Student: The target is gamma-glutamylaminecyclotransferase: MALVFVYGTLKRGQPNHRVLRDGAHGSAAFRARGRTLEPYPLVIAGEHNIPWLLHLPGSGRLVEGEVYAVDERMLRFLDDFESCPALYQRTVLRVQLLEDRAPGAEEPPAPTAVQCFVYSRATFPPEWAQLPHHDSYDSEGPHGLRYNPRENR

The starting minibinder is: KYEERRRELEAFIGKMKGVFERDFEEAKRLSRDFILRLRASADEDSPEDVKELVDMLILALQPLFIKYGDYQ

Modelled complex:
């Protein structure tokens, strides 16, 4: 099992989340919400409004997302789904785990940090780093840059 | 040696528009395999030269992946 941090269209409630639920691809088990321990630029770029995490630690903002434990079959599927290594690169980052709490629950102890794989752009056009930086992605968010899925192109 | 690999890279990029147009899954495989081959040559070429060639390929193919990509 490997840990994968998802920050974009694969998150719950986002356009491609169903990919993680499809047992034909392997298994993915939700572990926690998370936030990157270091800042990264999360930008929306291209004519299809694709979210991209740029592998430029120390720049941008702390990025919110979700951590999944995936088996090797799902990891291989995700590598193909993200067109690795030619489009996205699978890189590593540290994620602070955030607990979901019932109303009235006690404050948790000090946060746990884990190392996760993430699908990011390690090689990117320099001008992408100048796009607006986000701390979380929502395809229907106030930025107005709706994700354009393949079936509508 | 570097110049020969650079010419090989440029030829590969030149044909890939046609491959992307015909068969996106094949374009993914060919792109992956070319990158792996370049990286495997790092013992023969300088690591810096190999990185430069891989970066050039990734950047050159980006518009094609965005235009023809399948986001399942």
């Amino acid at each position: 099992m490997a840990l994968v941090f998802v920050y974009g269209t694969l998150k719950r409630g986002q356009p491609n989340h169903r990919v993680l639920r499809d047992g034909a691809h392997g298994s993915a088990a939700f572990r926690a919400r998370g936030r990157t321990l270091e800042p990264y630029p999360l930008v929306i770029a291209g004519e299809h409004n694709i979210p991209w995490l740029l592998h430029l630690p120390g720049s941008g903002r702390l990025v919110e997302g979700e951590v999944y434990a995936v088996d090797e079959r799902m990891l291989r599927f995700l590598d193909d789904f993200e067109s690795c290594p030619a489009l996205y690169q699978r890189t590593v980052l540290r994620v602070q785990l955030l607990e979901d709490r019932a109303p009235g629950a006690e404050e948790p102890p000090a946060p746990t940090a884990v190392q996760c794989f993430v699908y990011s752009r390690a090689t990117f056009p320099p001008e992408w780093a100048q796009l607006p930086h986000h701390d979380s992605y929502d395809s229907e968010g106030p930025h107005g840059l709706r994700y354009n899925p393949r079936e509508n192109r | 040696k570097y110049e020969e690999r650079r010419r090989e890279l440029e030829a590969f990029i030149g044909k890939m528009k046609g491959v992307f147009e015909r068969d996106f899954e094949e374009a993914k495989r060919l792109s992956r395999d070319f990158i792996l081959r370049l990286r495997a040559s790092a013992d023969e070429d300088s690591p810096e030269d190999v990185k430069e060639l891989v970066d050039m390929l990734i950047l050159a193919l980006q518009p094609l992946f965005i235009k023809y990509g399948d986001y399942q």

Tutor: All the structures and outcomes here are model predictions, and none has been tested experimentally.

Student: Ile35→Met, Asp55→His and Lys67→Trp in the binder: good idea or bad idea?

Tutor: Bad idea; predicted binding drops. Ile35 rests against target Pro85 and Ala86, while methionine keeps only Ala86. His55 loses the aspartate's hydrogen bond to target Thr123, and Trp67 adds little. The binder also moves, costing Lys28 its hydrogen bond to the backbone of target Asp80.

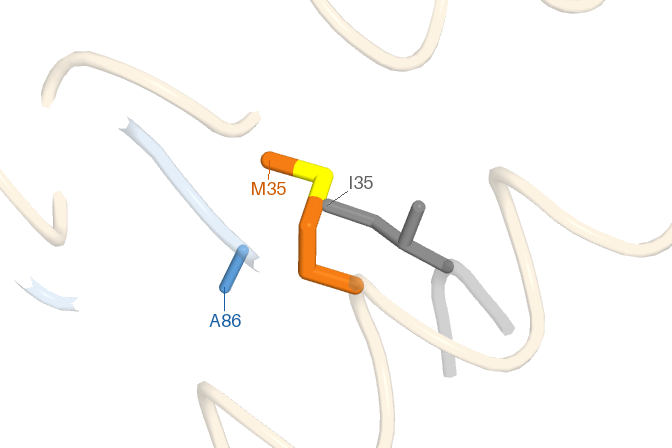
Ile35→Met near target Ala86, with the poses overlaid, the old side chain gray, the new one orange and the target blue. Throughout, dashed lines are the polar contacts of just the one model drawn; the discussion ignores those that don't recur across predictions.

Student: Would swapping in Lys28→Asn, Leu59→Tyr and Gly69→Ser improve on the starting design?

Tutor: No, a large predicted setback, with no reliable placement on the target. Lys28, in the second helix, forms a salt bridge with target Asp80 that neutral asparagine cannot supply. Leu59 lies against target Thr123, Phe124 and Pro125, and Gly69's backbone hydrogen-bonds to target Arg150. Any of these changes could be responsible.

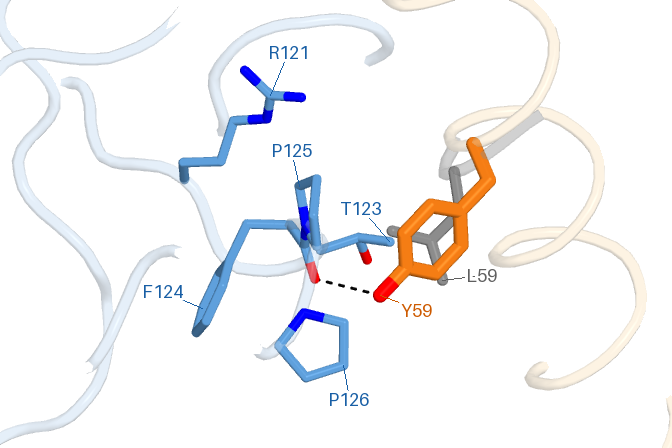
Leu59→Tyr beside target Thr123, Phe124 and Pro125.

Student: Do Lys28→Leu, Arg32→Gln and Gln72→Arg leave the target bound more firmly?

Tutor: No, far less firmly in the prediction, and the binding arrangement is uncertain. Leucine removes the charge facing target Asp80, and glutamine shortens the side chain touching target Pro85. Gln72, at the end of the binder's tail, only grazes the target in the starting design.

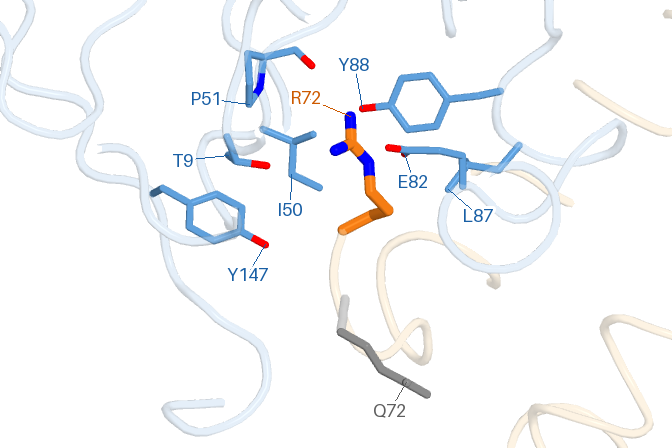
Gln72→Arg overlaid on the earlier pose, near target Thr9, Glu82 and Tyr88.

Student: Is Leu59→Val with Tyr68→Asp a good idea?

Tutor: A bad one; computed affinity falls. Valine touches the same target residues as leucine, and position 68 still just brushes target Arg150. But the binder repositions, gaining hydrogen bonds to the backbone of target Pro85 and Ala86 while Lys28 lets go of target Asp80. That may be a poor trade.

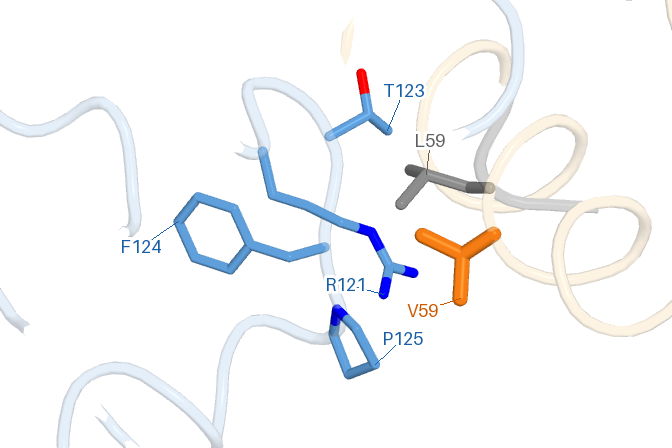
Leu59→Val beside target Thr123, Phe124 and Pro125.

Student: Would Tyr68→Arg and Tyr71→Met improve on the best design so far?

Tutor: No, a predicted setback. Tyr71's ring leans on target Arg150, whereas methionine only skims target Arg153. Arg68 finds no lasting partner, and Gly69 loses its bond to target Arg150. A positive charge may be unwelcome near those arginines.

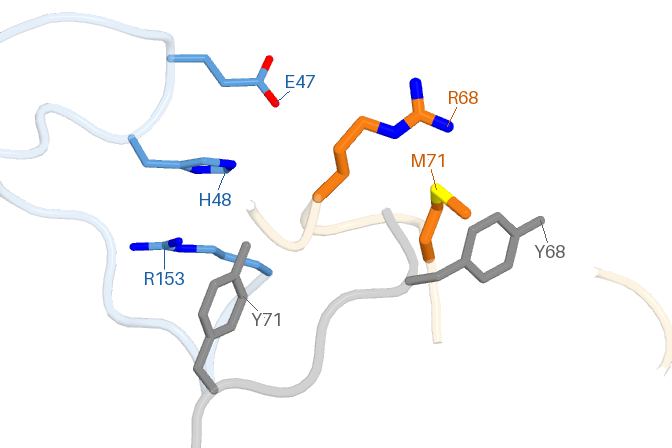
Tyr71→Met and Tyr68→Arg, with the poses overlaid, near target Glu47, His48 and Arg153.

Student: I'm curious whether Arg32→Phe, Asp70→Ser and Tyr71→Ala give a firmer hold.

Tutor: No, a much weaker predicted hold, without a trustworthy docking position. Alanine strips away the ring against target Arg150, serine removes a negative charge near that arginine, and phenylalanine puts a rigid ring where flexible Arg32 meets target Pro85. Their effects can't be separated.

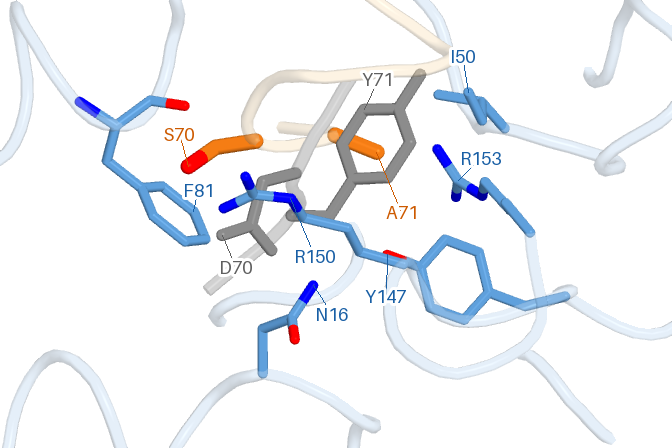
Tyr71→Ala and Asp70→Ser near target Phe81, Tyr147, Arg150 and Arg153.

Student: Leu59→Tyr with Asp70→Glu: good or bad for binding?

Tutor: Bad; modelled binding drops. Tyrosine keeps leucine's partners. The longer Glu70 presses against target Phe81 and Arg150, hydrogen-bonding to the latter's backbone, but also approaches negatively charged target Glu151. That repulsion, or Gln62 losing touch with target Pro125, might offset the gains.

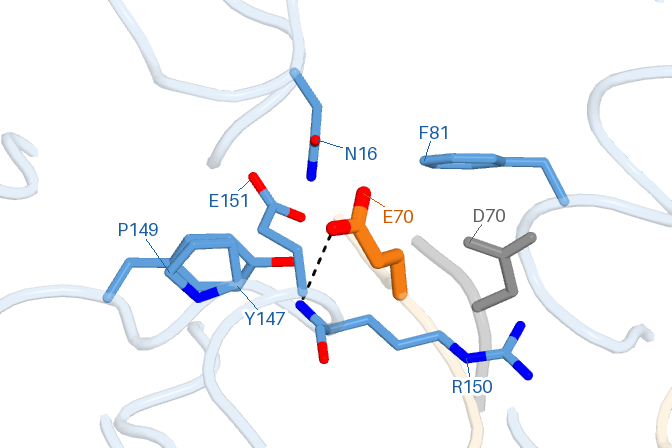
Asp70→Glu, with the poses overlaid, near target Phe81, Arg150 and Glu151.

Student: Would the variant with Leu59→Ala, Lys67→Arg and Gly69→Ser be an improvement?

Tutor: No, a major predicted setback, and its placement is unreliable. Alanine offers much less surface to target Thr123, Phe124 and Pro125, and serine may restrict the backbone where Gly69 meets target Arg150. Lys67 has no consistent contact to lose.

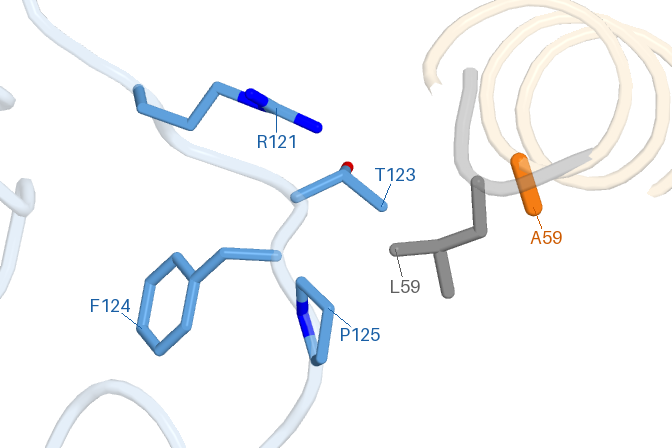
Leu59→Ala beside target Thr123, Phe124 and Pro125.

Student: Do Ser31→Ala and Phe65→His hold the target more firmly?

Tutor: Yes, far more firmly by prediction, making this the best design so far. Position 31 only brushes target Ala86 either way. In the third helix, histidine keeps a ring against target Ser83 and Leu87 and adds a hydrogen bond to Ser83, which phenylalanine cannot make. That is a plausible cause, though the mutations come together.

The tail also engages much more closely. Asp70 forms a salt bridge with target Arg153, and Gln72 settles among target Val6, Tyr7, Gly8 and Leu10.

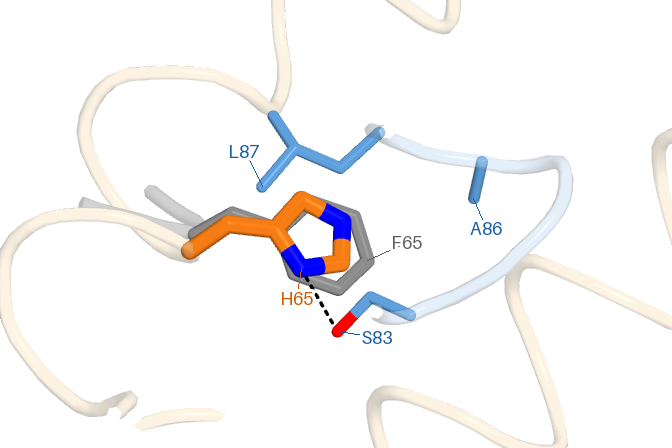
Phe65→His beside target Ser83, Ala86 and Leu87.

Student: With Ala31 and His65 carried forward, are Glu25→Asp, Tyr68→Val and Gln72→Phe a good idea?

Tutor: A bad idea; predicted binding plunges, and no dependable arrangement emerges. Gln72 now hydrogen-bonds to target Tyr7, Thr9 and Glu82, and phenylalanine is bulkier and lacks its amide. Asp25 retains the negative charge near target Asp80, while valine might disturb the backbone bond from position 68 to target Arg150.

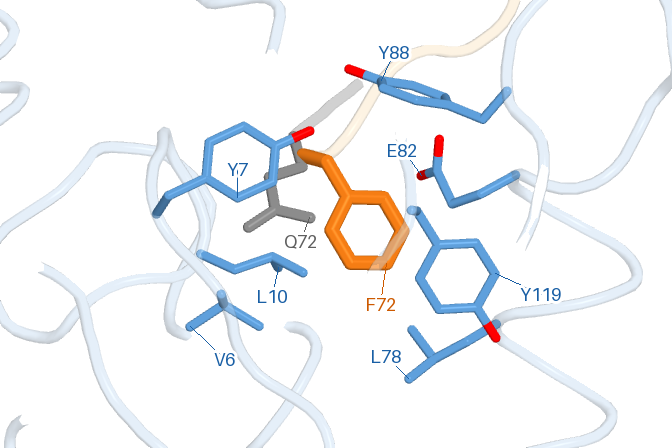
Gln72→Phe among target Val6, Tyr7, Leu10 and Glu82.

Student: Would swapping in Glu25→Gln, Ile58→Tyr and Asp70→Thr help?

Tutor: No, a large predicted setback, with the binder's position in doubt. Glutamine should ease repulsion from target Asp80. But threonine cannot replace Asp70's salt bridge to target Arg153, and tyrosine may crowd Ile58's place against target Ala86 and Thr123.

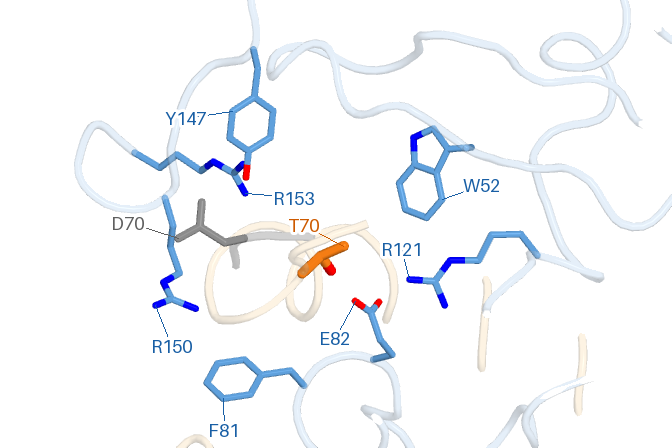
Asp70→Thr near target Phe81, Tyr147, Arg150 and Arg153.

Student: Is the target held more firmly with Lys67→Arg and Gln72→Leu?

Tutor: No, far less firmly in the model. Leu72 leaves glutamine's pocket and its bonds to target Tyr7, Thr9 and Glu82. The binder moves, and both new residues bond to target Arg150 through their backbones. Those bonds seem a poor substitute for an anchored tail.

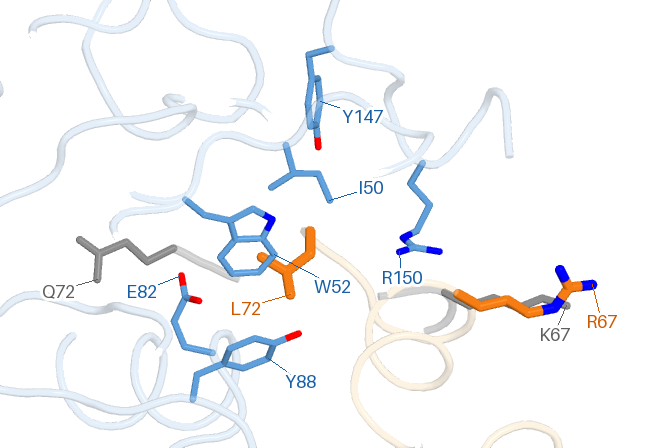
Gln72→Leu and Lys67→Arg, with the poses overlaid, near target Trp52, Glu82 and Arg150.

Student: How about Lys28→Glu with Asp70→Gly, good idea or bad?

Tutor: Bad; predicted affinity falls sharply, with no convincing fit. Glu28 would face target Asp80 with a like charge. Glycine removes the side chain that hydrogen-bonds to target Tyr147 and pairs with target Arg153, so both the helix and the tail probably suffer.

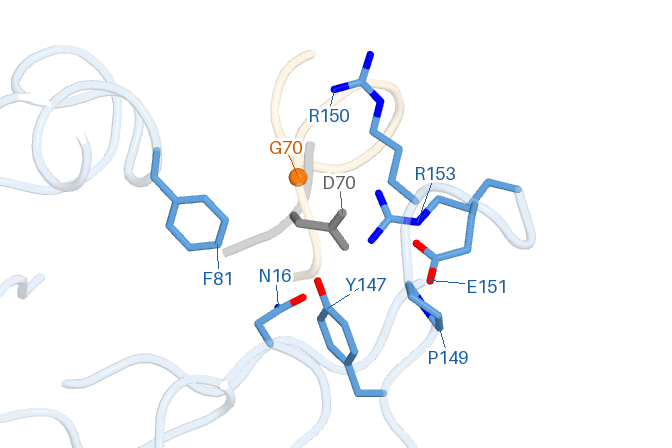
Asp70→Gly overlaid on the earlier pose, near target Tyr147, Arg150 and Arg153.

Student: Would Phe24→Tyr and Asp70→Met beat the best design so far?

Tutor: No, a severe predicted setback. Tyr24's hydroxyl gains a hydrogen bond to target Ser83. Methionine still touches target Arg150 but loses aspartate's hydrogen bonds and salt bridge, and neighboring Tyr71 loses target Thr9 and Glu82. This suggests Asp70 helps seat the tail.

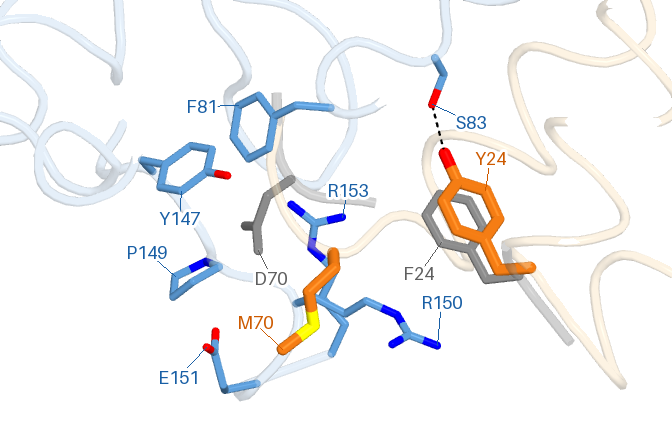
Asp70→Met and Phe24→Tyr near target Ser83, Tyr147, Arg150 and Arg153.

Student: Do Phe24→Met, Glu25→Asp and Leu59→Phe tighten the hold?

Tutor: No, it is predicted to be far looser, and the placement is doubtful. Phe24 has only glancing contacts, Asp25 keeps the same charge, and phenylalanine enlarges the side chain beside target Phe124. Tyrosine keeps leucine's contacts there in an earlier variant, so the contacts don't readily explain this loss.

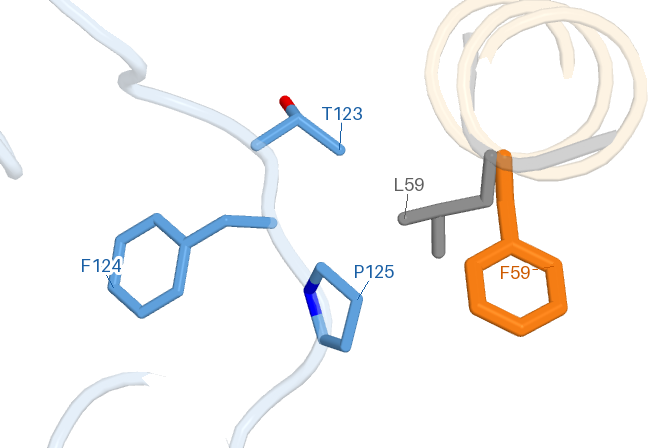
Leu59→Phe overlaid on the earlier pose, beside target Thr123, Phe124 and Pro125.

Student: Arg39→Phe and Ile58→Val: good idea or bad idea?

Tutor: Bad idea; computed binding drops steeply, leaving no credible docking position. Valine may be too short to span target Ala86 and Thr123 as isoleucine does. Arg39 only grazes target Pro85, so its contacts say little about the effect of phenylalanine.

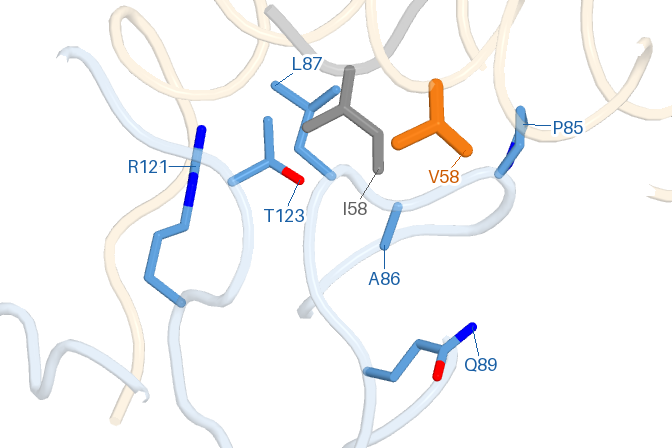
Ile58→Val near target Ala86 and Thr123.

Student: Would switching to Ile66→Asn, Gly69→Gln and Gln72→Val be a step up?

Tutor: No, a large predicted setback. Asn66 gains a hydrogen bond to target Tyr88 but loses target Trp52. Gln69 touches target Phe81, giving up glycine's backbone bond to target Arg153. Val72 stays near target Tyr7 but lacks the bonds to target Thr9 and Glu82, suggesting that nonpolar contact alone is insufficient there.

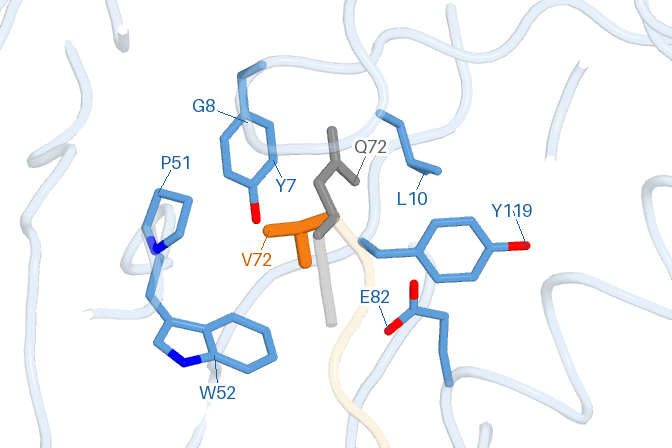
Gln72→Val among target Tyr7, Gly8, Trp52 and Glu82.

Student: Do Arg6→Leu, Glu10→Lys and Ile66→Glu leave the target bound more firmly?

Tutor: Yes, more firmly in the prediction, and all three are kept. Positions 6 and 10, in the first helix, have no sustained target contact before or after. Glu66 preserves isoleucine's contacts with target Ile50 and Trp52 and its backbone bond to target Arg153. Asp70 gains target Asn16, while Tyr71 loses target Phe81 and Ser83. A negative charge near Arg153 might help, but Glu66 shows no salt bridge, so the cause is unclear.

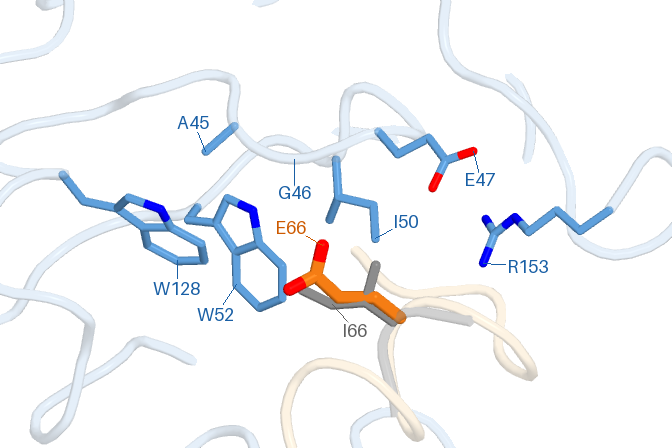
Ile66→Glu near target Ile50, Trp52 and Arg153.

Student: Which design is best overall?

Tutor: That last variant, which carries Arg6→Leu, Glu10→Lys, Ser31→Ala, Phe65→His and Ile66→Glu. It is predicted to bind far better than the start, with a confidently modelled interface.

Its sequence is: KYEERLRELKAFIGKMKGVFERDFEEAKRLARDFILRLRASADEDSPEDVKELVDMLILALQPLHEKYGDYQ

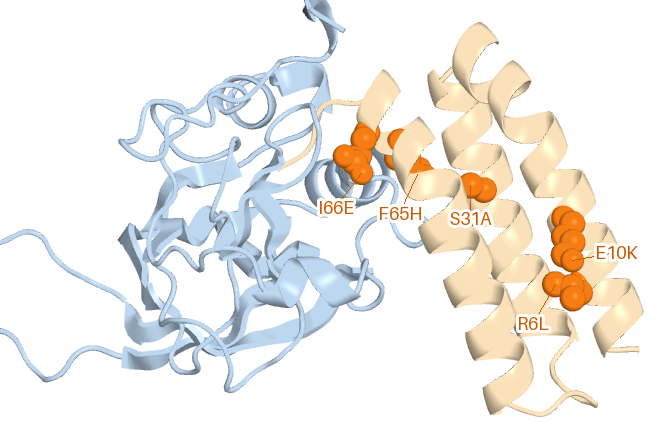
The final complex, with the target pale blue, the binder pale orange and side chains that differ from the start as orange spheres.

Student: So what does this target want from a binder?

Tutor: The predictions favor a polar tail anchored beside two contacting helices, though every variant combines mutations, so individual preferences are inferences. In the tail, they favor Gln72's amide in the pocket by target Tyr7, Thr9 and Glu82, Asp70's short acidic side chain by target Tyr147 and Arg153, Tyr71's ring against target Ile50, Leu87 and Tyr88, and flexible Gly69.

On the helices, they favor positive Lys28 opposite target Asp80, and His65, a ring that can hydrogen-bond to target Ser83. Medium-sized nonpolar Ile35, Ile58 and Leu59 cover target Pro85, Ala86, Thr123 and Phe124, while polar Asp55 and Gln62 bond to target Thr123 and Arg121. Position 66 accepts isoleucine or glutamate against target Ile50 and Trp52.

The predictions argue against losing the charge at binder position 28 or 70, putting a nonpolar side chain at 72, replacing Gly69 or Tyr71, and making 58 or 59 larger or smaller.